The target was 2-dehydro-3-deoxyphosphogluconate aldolase from Alphaproteobacteria.

Target sequence: MKNLNFENINVLPILDIEKNVDPEKLIDALIDGKINTVEITLRNDEAFDNIKFIRKKFPDLILGVGTIVNVDQLKRTIDIGADFGISPGFETEIIKYAKENNFSYIPGVSTASEIISCLKFDCKFLKLFPAEPLGGISYLNSLSGPFPDVSFCPTGGINSDNYLSWLSQKNVLCVGGSWIAPKNDNNYDKIKKRALEVLKN

Starting minibinder sequence: SAALKMKYDPNDPESERRMKELQRELAEKGIPLSPEELNPENLQRLREAARKNKRYFARALAQKHPDGSTTIYVVLRERR

Predicted structure:
């Protein structure tokens, strides 16, 4: 069982793997860049096929699946052998299914009410989405008072220019972002370079 | 969790006091560093000490300012 410690990563790369991208070369570039944890989106028809291939080819990769918006997608995520799942929002039946299967799952929230709902399930590590459009770090800091035990993975509008400011906040475990390997980018040398430039602990 | 912040400016005599305070706070958290090891230009020794600490995860980063000063941030979170 892999150690899912999001405090040991700073950036969770969000991968939207398009047809012009070789999934093996993409993951190789990230690993060579000292990144061992990724989130692969469910935004295209090839997503689960790519996730299956990556799981098989890279058994040591900490492999997450994002864009989970219904229980069927979560079930398929578990069946493939992914290490964790993430949603952009909150949905009770997804949380219940994850807990029933002892599966590592990160709910998404945008509001205090959604955080309260997550706390009913003892979920205290949450994706804050979409982080910059909601109000950025000022919005995050407003949430710190009422929810001192909640930790966040802010996602949405985070990039090389602002991610360190997010990482300096006490309730941020890691950030999610796509700038390391943007959609459709098949320049694997540049992907590796950006991965190497990410703050490491 | 805690977020520690220290601005280091080689032209500001208060920088030595702020560095000593950061050093003391880290030692209280089980991350002891000598003055030479707490280096605004290279946080590697801080990161190495933090990786060995059983109580806290620590993230250390530096923001260099146009005026030549540097702000060090250390974000501490209790393990588990």

Nothing here was measured experimentally: all structures and effects on binding were predicted by computation.

The first mutant, S1E with F57Y, was predicted to bind far worse than the starting design. Binder S1 had hydrogen-bonded to target N171 and the backbone of K170, while F57, on the binder's second strand, had rested against target E7 and N8. With a charge added at one site and a hydroxyl at the other, the binder could no longer be placed reliably. Neither swap could be blamed alone, and the starting design remained the current lead.

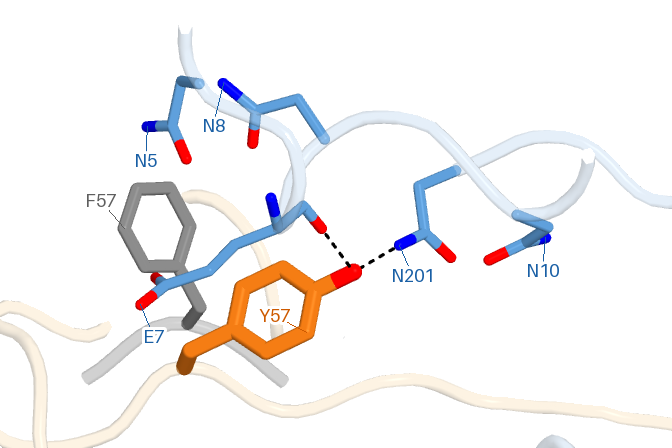
Binder swap F57Y is shown with the old side chain in gray, the new one in orange, and target N5, E7, N8, N10 and N201 in blue. Only one of the repeated predictions is pictured each time, with dashes for its possible hydrogen bonds; the description keeps to bonds found in a majority of the models.

The L61H mutant was predicted to bind about as well as the current lead. On the second strand, the leucine had packed against target L167, S168 and L199. Histidine kept L199 and exchanged the others for target L164, while binder F57 gained contact with target N201. The trade appeared even, and the swap was not kept.

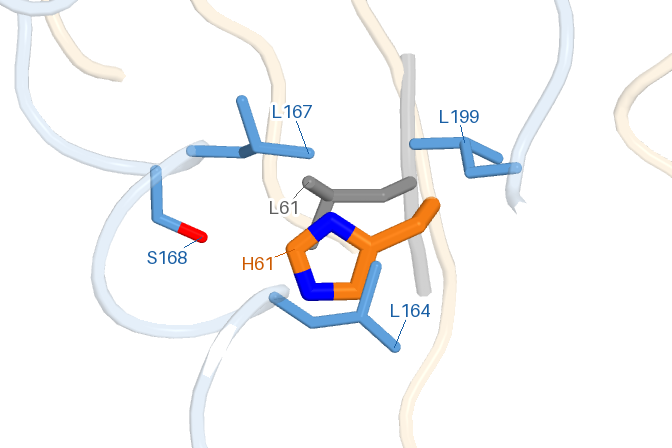
Binder swap L61H is shown with target L164, L167, S168 and L199.

Combining Q63E and Y73S gave a mutant predicted to bind better. Binder Q63, on the second strand, had made no lasting contact, but glutamate lay against target L164 and S165 and hydrogen-bonded to the serine's side chain and backbone. A carboxylate is well suited to accepting such bonds. On the third strand, replacing tyrosine with serine left only a light touch on target S168, which gained a hydrogen bond from binder K5. The contributions could not be separated here, and both swaps entered the current lead.

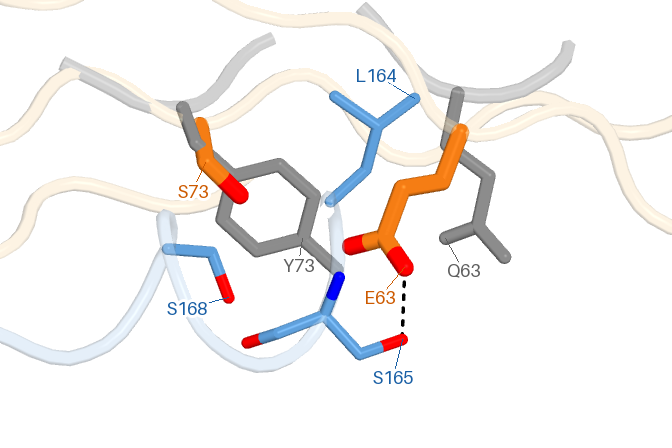
Binder swaps Q63E and Y73S are shown with target L164, S165 and S168.

With R77A, the design was predicted to bind far worse than this new lead. From the third strand, the arginine had hydrogen-bonded to the backbone of target K170 and V172 and leaned on L173. Alanine has neither the reach nor the side-chain donors to do so, and no dependable binding arrangement emerged. This suggested that position 77 was an anchor.

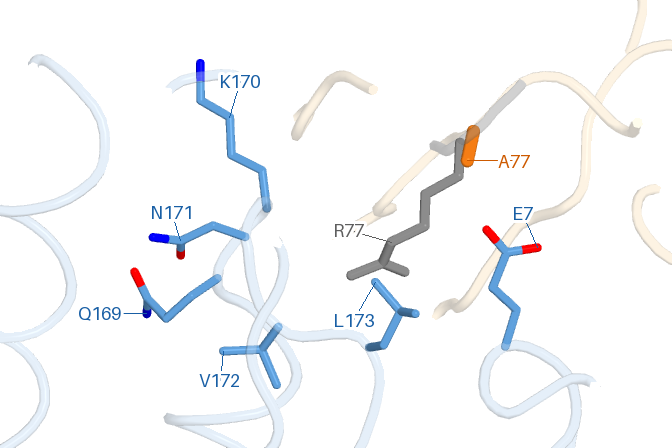
Binder swap R77A is shown with target E7 and Q169 through L173.

The double mutant A62D and E63T was predicted to bind worse. Binder A62 had only grazed target L164, and aspartate found no stable partner. Threonine at 63 gave up the glutamate's hold on target L164 and S165, plausibly because it was too short. Binder K5 also lost its bond to target S168, and binder R59 its packing against target L199. The loss at 63 offered the more obvious explanation, although the added charge at 62 could have contributed.

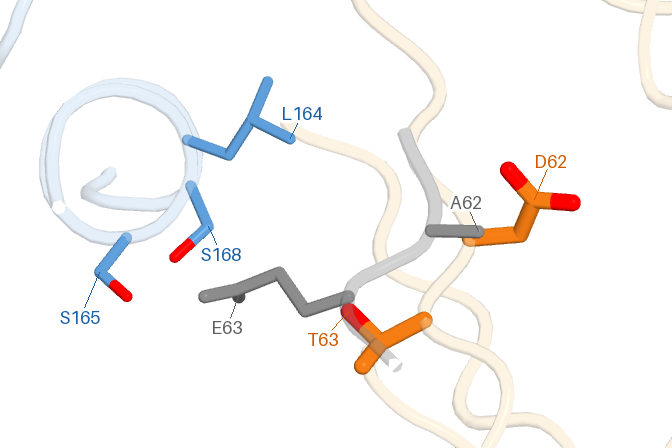
Binder swaps A62D and E63T are shown with target L164, S165 and S168.

A mutant carrying A2S and K5L, both on the first strand, was predicted to bind far worse. Position 2 merely brushed target K170 before and after. At position 5, lysine had packed against target S168 and hydrogen-bonded to it, whereas leucine, with no amine at its tip, made no persistent contact. The losses extended to binder S1's bond with the target K170 backbone, binder R59's packing on target L199 and binder L61's on target L167.

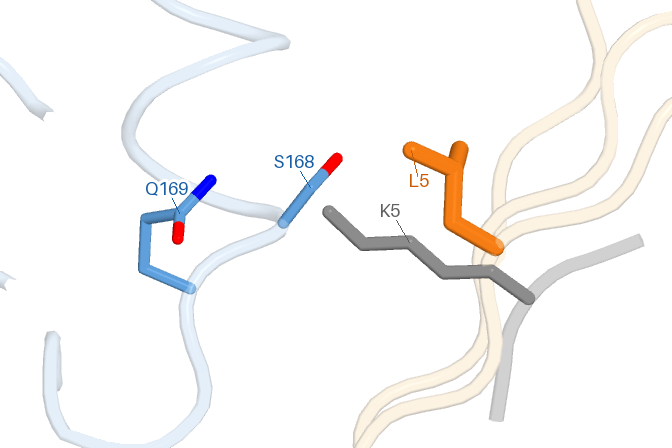
Binder swap K5L is shown with target S168 and Q169.

The A3I mutant was predicted to bind worse. Like the alanine, isoleucine sat against target K170, so the extra bulk brought no new partner. Meanwhile binder S1, K5 and E63 lost hydrogen bonds to the target's K170 backbone, S168 and S165 backbone, respectively. The branched side chain may have held the first strand a little away from the target, enough to spoil bonds that depend on distance and angle.

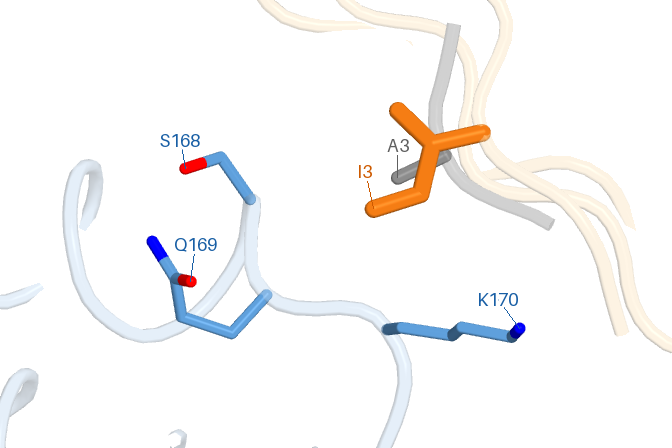
Binder swap A3I is shown with target S168, Q169 and K170.

R77K yielded a design predicted to bind worse than the current lead. Lysine preserved the positive charge and the packing against target L173, but not the hydrogen bonds to the backbone of target K170 and V172. Arginine's broad guanidinium group can span neighboring carbonyls more readily than lysine's amine, so in this design charge alone seemed insufficient.

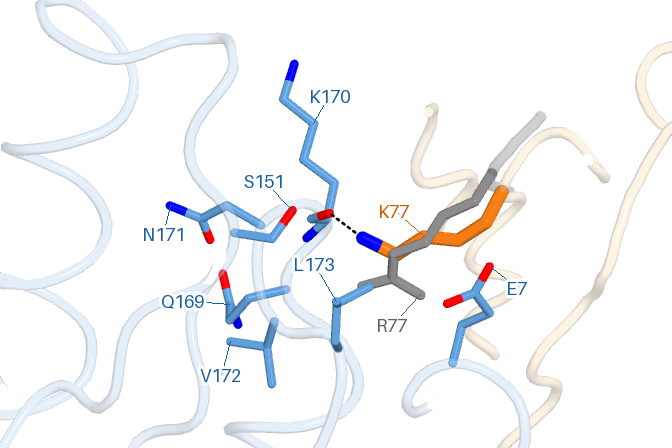
Binder swap R77K is shown with target E7, S151 and Q169 through L173.

Together, A2L and A60E produced a mutant predicted to bind worse. Both positions stayed at the margin: binder residue 2 skimmed target S168 instead of K170, and residue 60 still skimmed target L199. The binder as a whole shifted, however, bringing its S1 against target S168 and its A3 and K5 against target L164. Binder S1, K5 and R51 lost their hydrogen bonds to target K170, S168 and N201, respectively, and the new packing apparently did not compensate. Which swap drove the movement was unresolved.

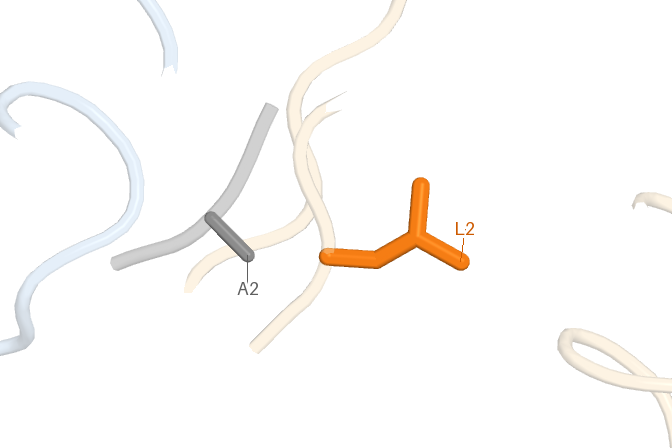
Binder swap A2L is shown with the old binder laid onto the new pose and no target residue near enough to draw.

On its own, A2S was predicted to leave binding essentially unchanged, and it was not retained. Serine made the same glancing contact with target K170 as alanine. This pointed to K5L as the likely source of the large loss when those swaps were paired.

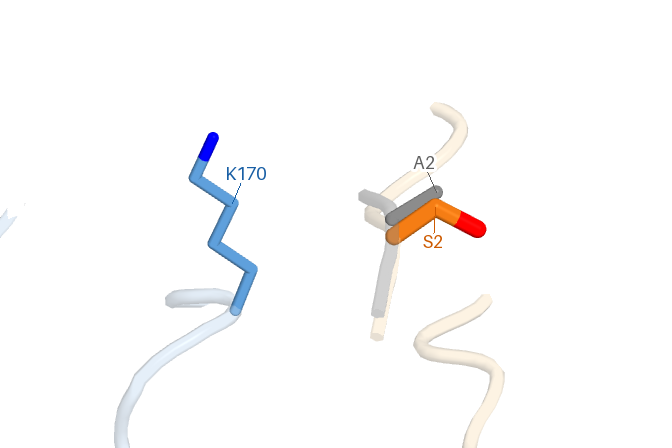
Binder swap A2S is shown with target K170.

The K5V mutant was predicted to bind worse. Valine lost the lysine's hydrogen bond and packing with target S168, and binder E63 also lost its packing on target L164 and its bonds to S165. Neither leucine nor valine had therefore engaged the target from position 5. A long side chain with a polar tip seemed necessary there, perhaps also steadying nearby contacts.

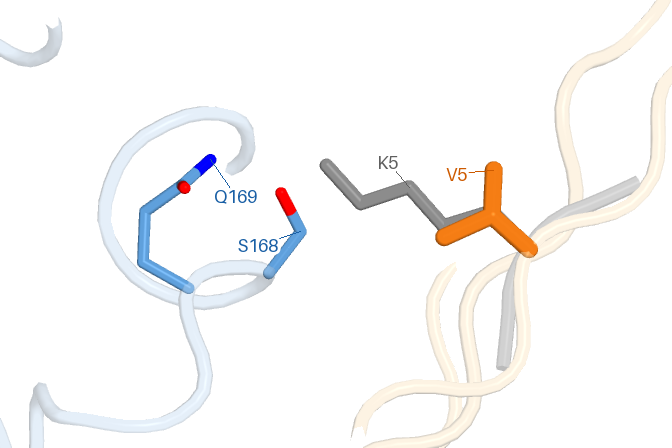
Binder swap K5V is shown with target S168 and Q169.

A50L, in the binder's second helix, gave a mutant predicted to bind better, and it became the current lead. Neither alanine nor leucine touched the target consistently, so the contacts did not explain the gain. Improved packing within the binder was possible, but remained conjecture.

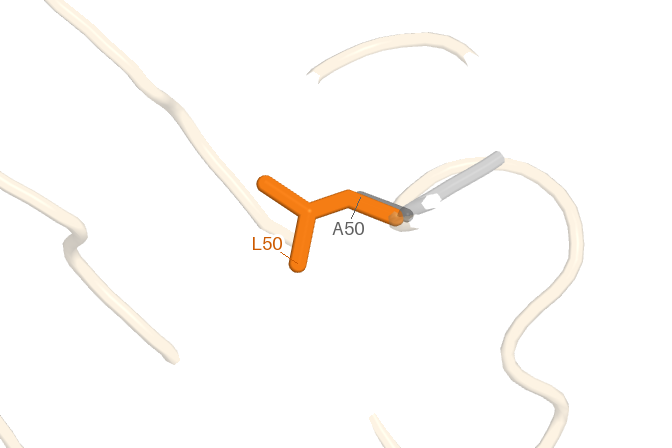
Binder swap A50L is shown with no target residue close enough to draw.

Adding L61V produced a design predicted to bind better, and this swap was also carried forward. Valine kept the leucine's contacts with target L167 and S168 and exchanged L199 for L164. Binder K5 stopped packing against target S168 but gained a hydrogen bond to its backbone. Histidine had also reached L164 without benefit, so that contact alone was an unlikely explanation. A compact nonpolar side chain that favors strands, and that met L164 without giving up L167, may simply have fitted best.

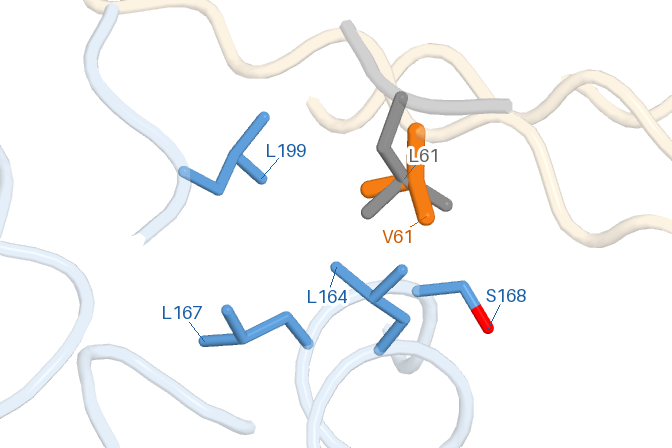
Binder swap L61V is shown with target L164, L167, S168 and L199.

The R47V mutant was predicted to bind far worse than the current lead. The arginine, in the second helix, had made only faint contact with target L199 and K200, yet without it no trustworthy placement of the binder was found. Such slight contacts did not account for the loss. Removing a charge, or introducing a residue poorly suited to helices, might have disturbed the binder's own structure.

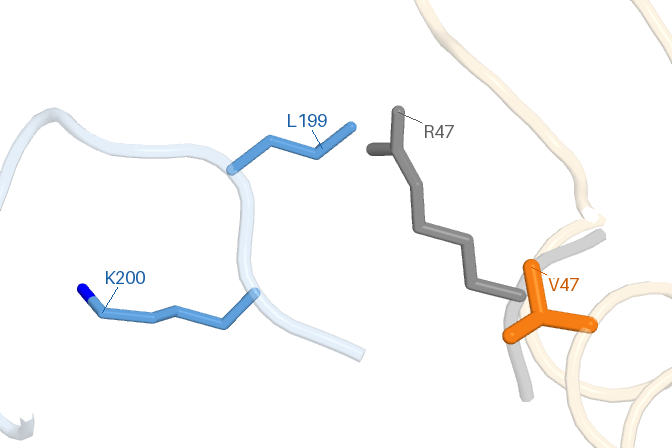
Binder swap R47V is shown with target L199 and K200.

With V75T, the binder was predicted to bind worse. On the third strand, valine had sat against target S168, whereas threonine only brushed the stretch from L167 to K170. Binder S1 and K5 also lost their bonds to the backbone of target K170 and S168, respectively. Since valine and threonine have nearly the same shape, the result suggested that this spot preferred a methyl group to a hydroxyl.

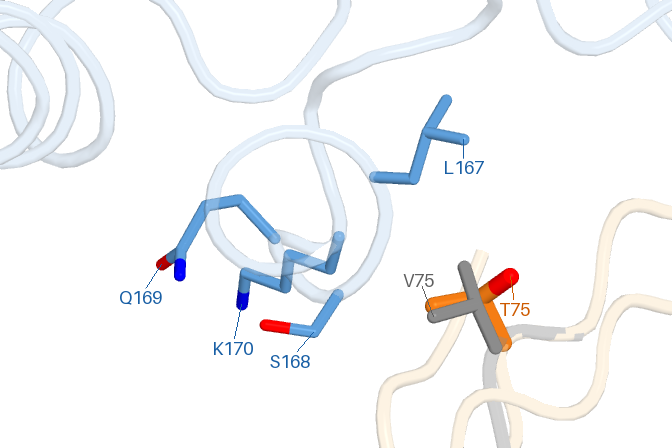
Binder swap V75T is shown with target L167, S168, Q169 and K170.

S73Y, which restored the starting residue, gave a mutant predicted to bind far worse. Serine had by then settled against target S168, and tyrosine packed there too. However, binder K5 lost its bond to the backbone of target S168, and binder E63 its packing against target L164 and S165. The ring probably crowded its neighbors out of position. This established a predicted advantage for serine in the current lead and suggested that Y73S had contributed to the earlier paired gain.

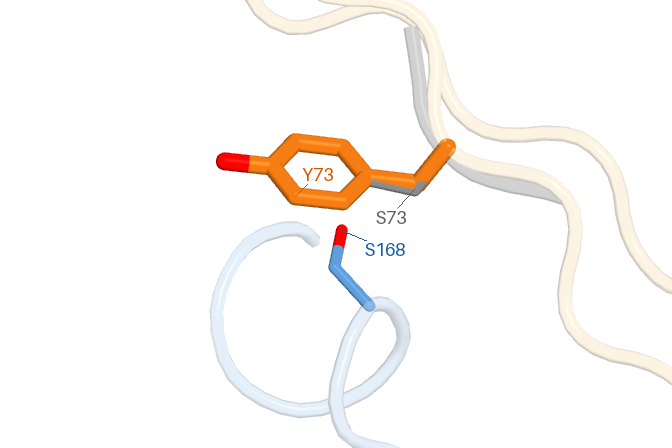
Binder swap S73Y is shown with target S168.

When R77K was tried again, now alongside L50 and V61, the mutant was predicted to bind about as well as the current lead. Lysine kept the packing on target L173, lost the arginine's contact with E7 and bond to the K170 backbone, and formed a hydrogen bond to target S151. That new partner, absent from the earlier lysine mutant, may explain why the same swap was tolerated this time. Arginine was retained.

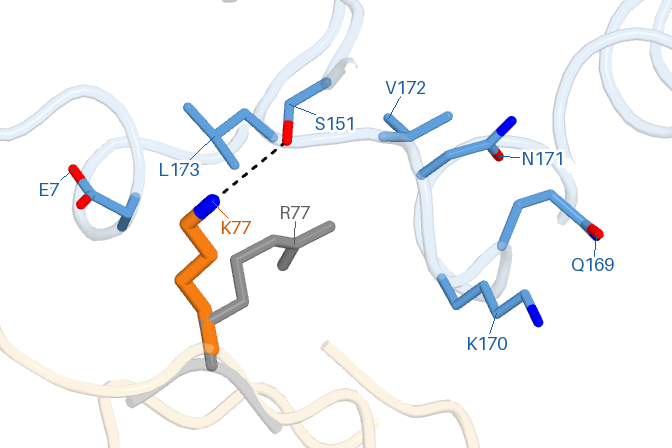
Binder swap R77K is shown among target E7, S151 and Q169 through L173.

The best design overall carried A50L, L61V, Q63E and Y73S. It had a confidently modelled interface and was predicted to bind far better than the starting design.

Final sequence: SAALKMKYDPNDPESERRMKELQRELAEKGIPLSPEELNPENLQRLREALRKNKRYFARAVAEKHPDGSTTISVVLRERR

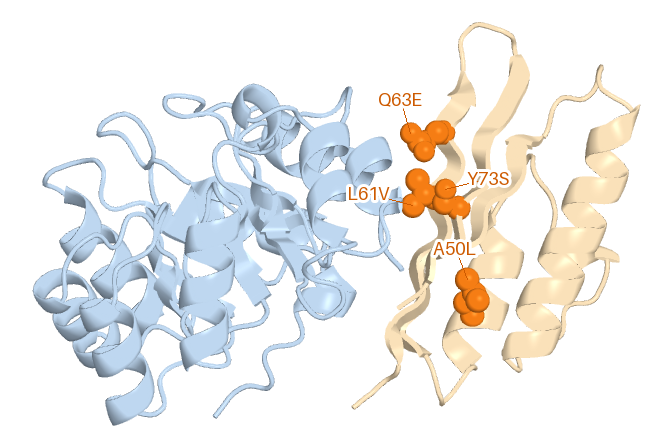
The whole final complex is shown with the target in pale blue, the binder in pale orange and the side chains that differ from the start as orange spheres.

Taken together, the predictions favored a binder whose strands laid compact side chains against the target's L164 to K170 stretch, with long polar ones reaching for serines and exposed backbone. The compact set was alanine at binder position 3, valine at 61 and 75, and serine at 73. The polar set was lysine at 5 for target S168, glutamate at 63 for target S165 and S168, and arginine at 77 for the target K170 backbone, with lysine an adequate substitute at 77 only in the design where it reached target S151.

Binder R59 bonded to target N10 and the backbone of L167, V172 and L173, binder R51 bonded to the backbone of target N201, and binder R80 formed a salt bridge with target E7, but none of these arginines was varied. Binder S1, bonded to target K170, and binder F57, against target N5 and E7, were changed only together, at a large predicted cost. Away from the main contacts, the predictions favored R47 and L50 in the binder's second helix for reasons that remained unclear. They argued against bulk at 3 or 73, a hydroxyl at 75, nonpolar replacements at 5, valine at 47 and truncation at 77, and, less certainly, against shortening the side chain at 63.